Side-chain choices in a minibinder for the bacterial protein XACb0070

The target, the ribbon-helix-helix domain-containing protein XACb0070: MPDPTKTRWTLTVSKETDVALRSFLAQRGLKKGDLSLFVEEAVKWRILDQTINEARAQFADLPVEMMQALVDEASEAVKSELRQALSESRTLDH

The starting minibinder, 90 residues long: SLARRMMENVEVVAEQLFKVSKERSAEEVKEALLELKKQVPPSRAEEAGEIIEEILEAMGEGNDEKTFLNVLRFVVQLAGSSEEAAKANQ

Modelled complex:
């Protein structure tokens, strides 16, 4: 009856990390099930952080002026998409 | 083009962040976005803060498309914020 959306991990961590984590959870009244939730959230954030850093690295050597222009262009493209999605009740074929 | 390549790279990040927004409370998402905002240069920090508010508003409306598009706007600010580029301009 395993949940197909979940998998099981077996991990070895330092005793210091184990004590710190369990003390943190105990101070907040969190229980055994909350350990898995806390760890999963921490891993998701760590992965997100590294993905952001990798995206930045692709443009790290651009001059500041080009980077600002690129950000502005990309930002305007998304804002245009957002305006289109929000204004469909006002969209007229002019 | 560089703008299209940037959008492709940031869409991966935006999708991950959007999934977090669907799994957590608005307060938890706000805290996380404010932490990420610290990585945005001061010249863009006010805009990033405004986008955070728009993300939270769209979440409260239950509007997934609006939420994702505003998350994408935020990630563009993060991806375009190079520490090296910020130092060169200061």
């Amino acid at each position: 009856m395993p949940d197909p959306t979940k998998t099981r991990w077996t991990l070895t961590v330092s005793k210091e990390t184990d004590v710190a984590l369990r003390s943190f959870l105990a101070q907040r009244g969190l229980k055994k099930g909350d350990l898995s939730l806390f760890v999963e959230e921490a891993v998701k954030w760590r992965i997100l952080d590294q993905t952001i850093n990798e995206a930045r690295a692709q443009f790290a050597d651009l001059p500041v002026e080009m980077m600002q222009a690129l950000v502005d262009e990309a930002s305007e493209a998304v804002k245009s998409e957002l305006r289109q999605a929000l204004s469909e009740s006002r969209t007229l074929d002019h | 083009s560089l703008a299209r390549r940037m959008m492709e790279n940031v869409e991966v990040v935006a999708e991950q962040l959007f999934k977090v927004s669907k799994e957590r409370s608005a307060e938890e998402v706000k805290e996380a976005l404010l932490e990420l905002k610290k990585q945005v240069p001061p010249s863009r920090a006010e805009e990033a803060g405004e986008i955070i508010e728009e993300i939270l508003e769209a979440m409260g409306e239950g509007n997934d498309e609006k939420t994702f598009l505003n998350v994408l706007r935020f990630v563009v600010q993060l991806a375009g914020s190079s520490e090296e580029a910020a130092k060169a301009n200061q």

The site is almost entirely helical. One stretch of the target presents W45, L48, I52, A55 and F59, and another presents L70, V71, A74, V78 and L82. Charged residues, including E41, K44, R56, K79 and E81, border these nonpolar surfaces.

All structures and outcomes here come from computer prediction, with nothing measured at the bench. Each trial makes substitutions in the binder and is compared with the template, the best design up to that point.

What do V20→I in helix 1 and V76→I in helix 4 do? The variant is predicted to bind more tightly and becomes the template. Position 20 still touches target W45, and position 76 target V71 and A74, although binder N9 loses its hydrogen bond to target Q58. Isoleucine adds a carbon to valine's branched shape, so either substitution may fill its space more snugly.

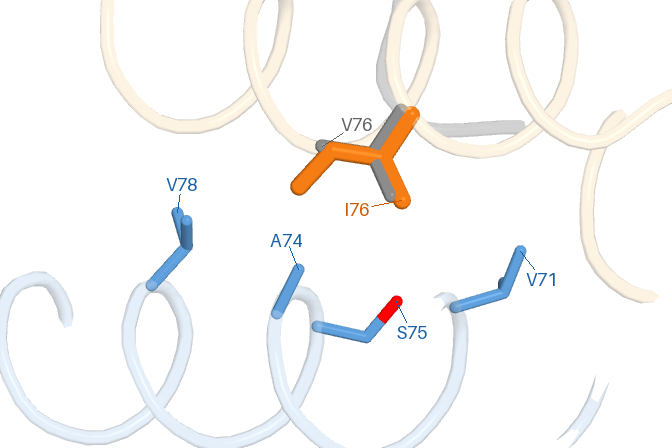
V76→I beside V71, A74, S75 and V78, with the old side chain gray, the new one orange and these target residues blue. In every panel, a dashed line is a polar contact in that particular model; only those that persist from model to model count as bonds in the text.

What follows from E65→R in helix 4 and S81→D in the loop after it? Computed binding goes down. R65 gains a salt bridge to target E81, but binder D81 loses the serine's hydrogen bond to target R56. That loss may outweigh the gain: an acid placed near an arginine does not necessarily pair with it.

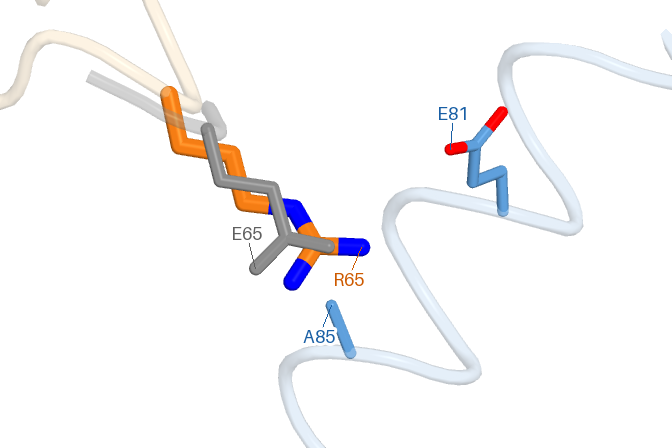
E65→R with target E81 and A85.

How do E65→L and L69→M, both in helix 4, fare? Together they are predicted to be neutral, and the template stays. L65 only grazes target A85, while M69 covers target V78, E81 and L82 as leucine does, consistent with an exchange between similar nonpolar side chains.

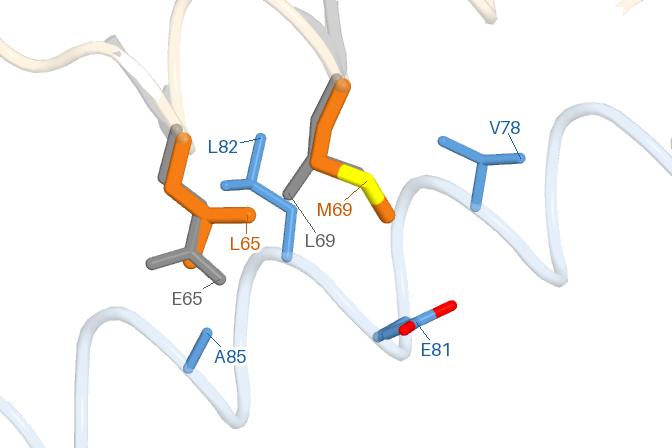
L69→M and E65→L with target V78, E81, L82 and A85.

What happens with V13→I and I20→Q in helix 1, Q39→E in helix 2 and S81→A? Predicted binding falls sharply, leaving no reliable model of the complex. In the template, V13 rests on target T51 and I52, I20 rests on target W45, and both Q39 and S81 hydrogen-bond to target R56. A polar group beside the tryptophan or altered bonding to the arginine could be costly, but no single cause can be picked out.

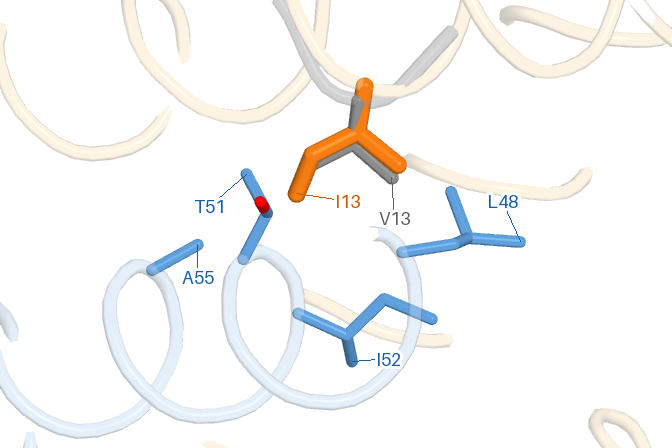
V13→I laid onto the template's pose, with target L48, T51, I52 and A55.

What if L69→M is paired with L78→M, also in helix 4? This design is predicted to bind more weakly. M69 keeps the same partners, and M78 retains the backbone hydrogen bond to target R56 while reaching target I52. The contacts do not explain the decline.

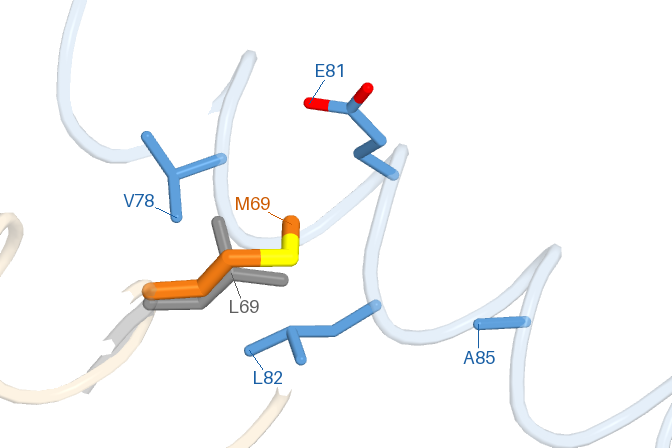
L69→M with target V78, E81, L82 and A85.

What is the effect of L36→Q in helix 2 with R73→S in helix 4? The pair is predicted to be deleterious. Q36 gives up faint contacts with target W45 and L48. Serine removes a positive charge from beside target K79, but is too short to lie along target V78 and K79 as arginine does. The lost packing may matter more than the relieved repulsion.

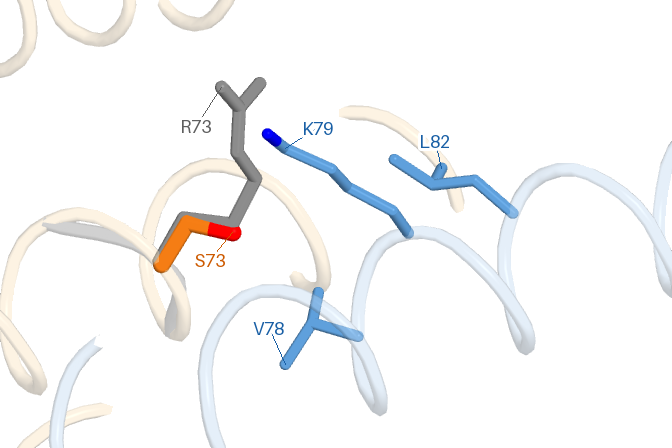
R73→S with target V78, K79 and L82.

And R73→Y, combined with E84→M in helix 5? Computed binding drops. Y73 touches target S75, V78 and K79 and hydrogen-bonds to that lysine, while M84 newly reaches target A60, D61 and L62. Nothing in these gains accounts for the result, a reminder that a busier interface need not be a better one.

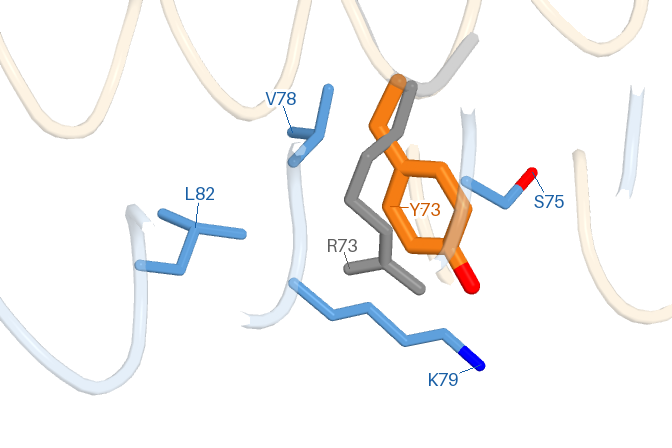
R73→Y with target S75, V78, K79 and L82.

How does the binder respond to L17→Y in helix 1 and Q77→Y in helix 4? It is predicted to bind more weakly. Y17 touches target W45 as well as L48, and Y77 settles against target V71. The contacts show no obvious fault, though fitting bulky rings with polar tips against nonpolar surfaces may carry a cost.

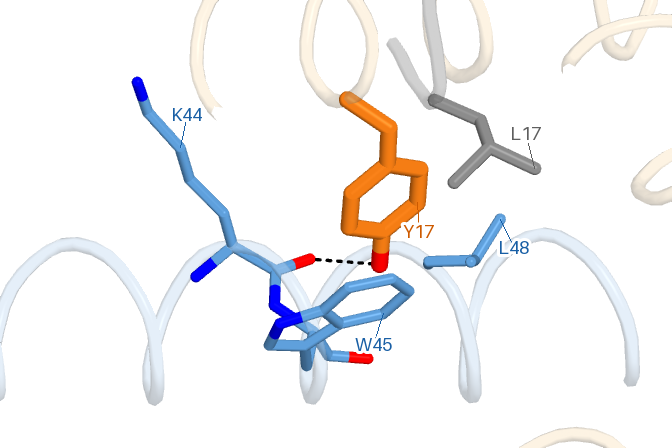
L17→Y with target K44, W45 and L48.

What about L17→Y with A32→G in helix 2, plus K66→R and L78→K in helix 4? Computed binding goes down steeply, and the binder cannot be placed with confidence. In the template, L17, A32 and K66 touch target L48, W45 and L86 respectively, and L78 has a backbone hydrogen bond to target R56. Glycine may loosen helix 2, and lysine brings charge to a nonpolar position, but these remain inferences.

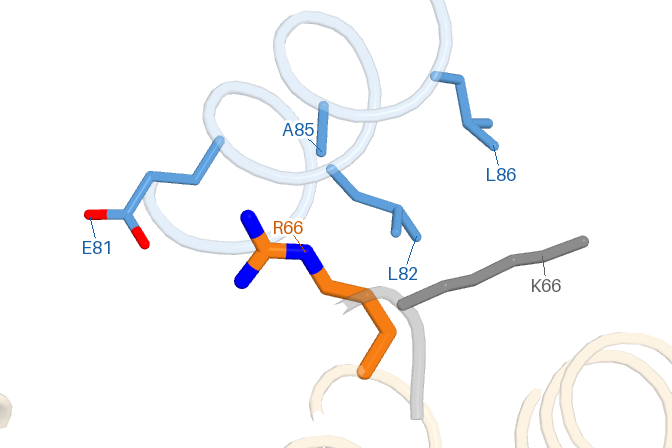
K66→R laid onto the template's pose, with target E81, L82, A85 and L86.

Where do L2→Q, M7→Q and N9→G in helix 1 lead, along with N63→Q in a loop? The set is predicted to be strongly deleterious, with no dependable bound arrangement. The template's L2 lies against target F59 and L62, M7 against target A74 and N9 against target A55, while N63 is peripheral. Replacing nonpolar contacts with amides and adding a flexible glycine plausibly undermines this end of helix 1.

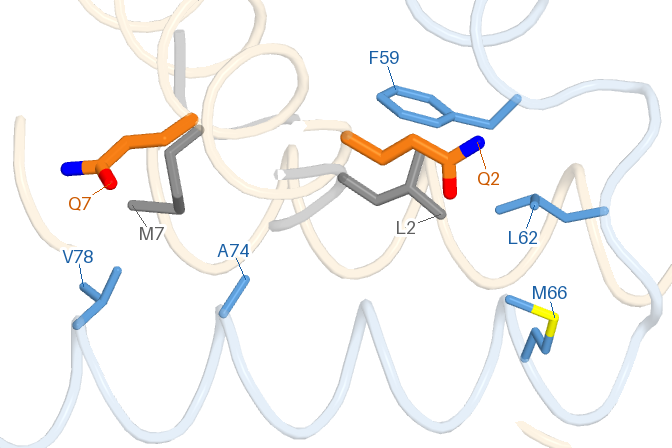
L2→Q and M7→Q laid onto the template's pose, with target F59, L62, M66, A74 and V78.

What comes of N9→Y with K66→G? Computed binding is about level, so neither is kept. Y9 extends beyond target A55 to Q58 and F59, hydrogen-bonding to the glutamine, while G66 loses the contact with target L86. A gain and a loss may cancel, or both may be unimportant.

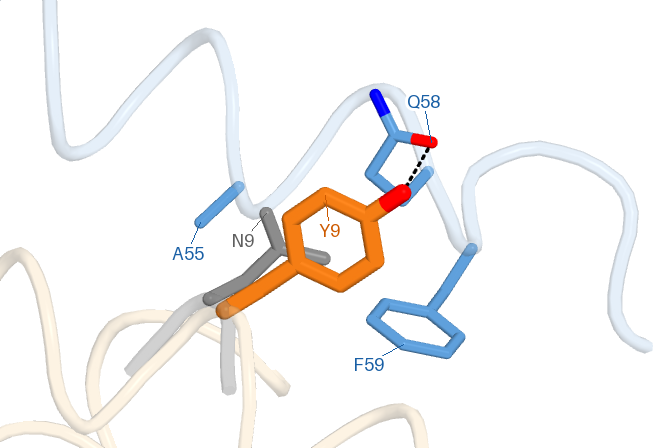
N9→Y with target A55, Q58 and F59.

How does a trial of N9→M and I20→M turn out? It is predicted to be neutral. M9 adds target Q58 to its contact with A55, and M20 adds target K44 to its contact with W45. These longer, flexible side chains seem to be accommodated without a net advantage.

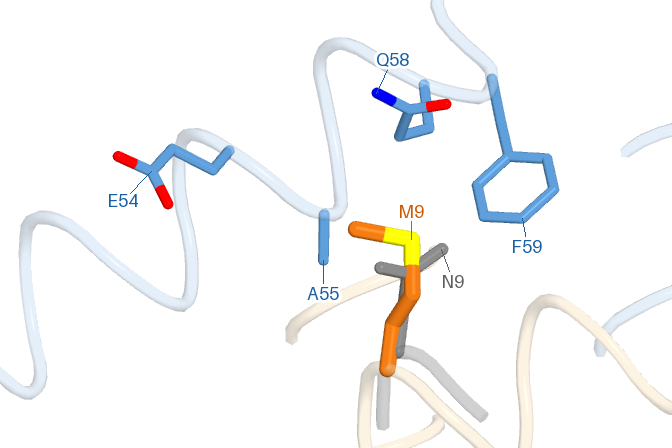
N9→M with target E54, A55, Q58 and F59.

What do M6→F in helix 1 and A79→I in helix 4 bring? Computed binding goes up, and both enter the template. F6 keeps target F59 and L70 as partners and adds M67 and A74. Where alanine hardly reaches the target, I79 sits against its I52 and A55. Fuller nonpolar packing is a likely reason, though this trial cannot divide the credit.

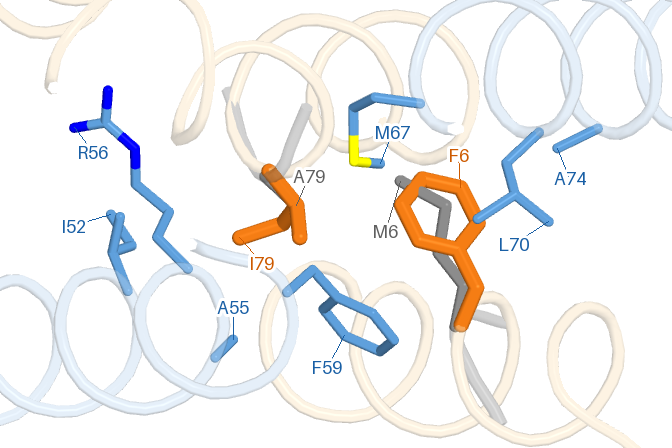
M6→F and A79→I with target I52, A55, F59, M67, L70 and A74.

What results from F6→S, I76→Y and I79→F, with E83→I in helix 5? The variant is predicted to bind far more weakly, and its position on the target is uncertain. Serine removes the ring that meets target F59 and L70, and isoleucine replaces a glutamate lying against target L62 and V64. Aromatics at binder positions 76 and 79 may also be too large for the spaces by target A74 and A55.

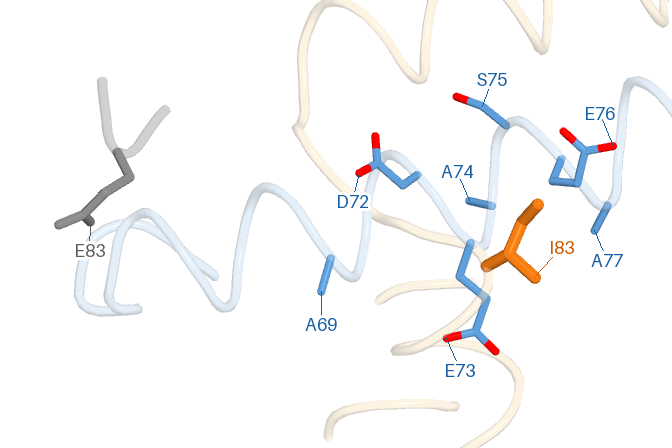
E83→I laid onto the template's pose, with target A69, D72, E73 and E76.

How does R24→Q, in the loop after helix 1, combine with E83→P? Predicted binding is essentially unchanged, and the template stands. Q24 loses the salt bridge to target E41 but still touches it and hydrogen-bonds to target W45. P83 gives up target L62 and V64. Apparently neither the salt bridge nor those contacts are indispensable.

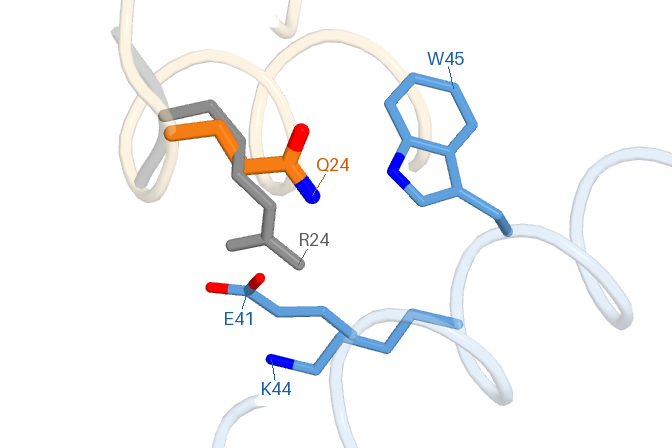
R24→Q with target E41, K44 and W45.

What if R24→Q comes with F6→M and S21→L in helix 1 and L72→K in helix 4? The combination is predicted to be beneficial and is carried forward. K72 preserves the contact with target V78 and adds a salt bridge to target E81, a double role suited to lysine's hydrocarbon stem and charged tip. M6 touches target F59, M67 and L70 but not A74, L21 only brushes target W45, and Q24 hydrogen-bonds to target E41. The new salt bridge is a plausible contributor, but no variant isolates it.

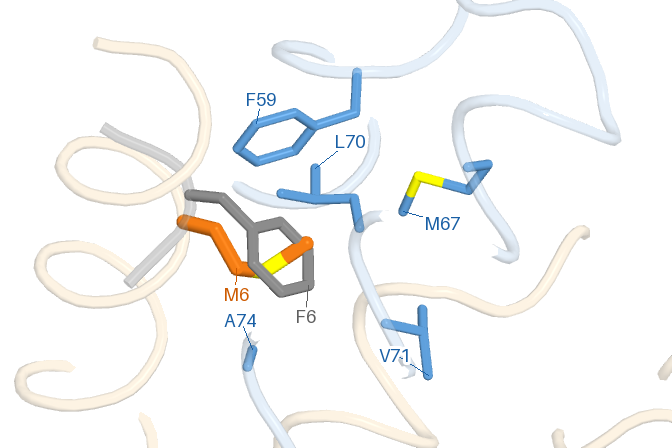
F6→M with target F59, M67, L70, V71 and A74.

This variant is the best of the series: SLARRMMENVEVVAEQLFKILKEQSAEEVKEALLELKKQVPPSRAEEAGEIIEEILEAMGEGNDEKTFLNVKRFVIQLIGSSEEAAKANQ

It is predicted to bind much more tightly than the start, with a confidently modelled interface. It carries V20→I, S21→L, R24→Q, L72→K, V76→I and A79→I, with position 6 back at methionine.

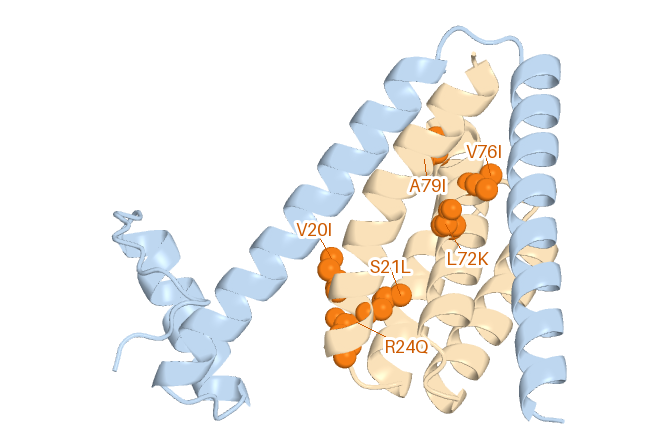
The whole final complex, with the target pale blue, the binder pale orange and side chains that differ from the start as orange spheres.

For this target, the predictions favor a nonpolar face built mainly from binder helices 1 and 4. Binder L2, M7 and methionine or phenylalanine at 6 cover the target patch around F59, L70 and A74. Binder V13, L17 and I20 follow target I52, L48 and W45, with binder A32 also meeting the tryptophan. Isoleucines at 76 and 79 suit target V71 and A74, and target A55 and F59, respectively, while binder L69 covers target V78 and L82.

Around that face, the favored design matches polar partners: binder Q39 with target R56, binder E23 with target K44, binder R44 with target D72, and binder K72 with target E81. It retains arginine at 73 despite the nearby like charge, whereas binder positions 9 and 24 appear more accommodating.

Because the substitutions come in groups, the cautions are tentative. The predictions disfavor combinations that put polar residues into the nonpolar face, glycine at binder position 9 or 32, or aromatic rings at 17, 73, 76, 77 or 79. They lean toward modest aliphatic enlargement, and extra contacts alone do not reliably raise computed binding.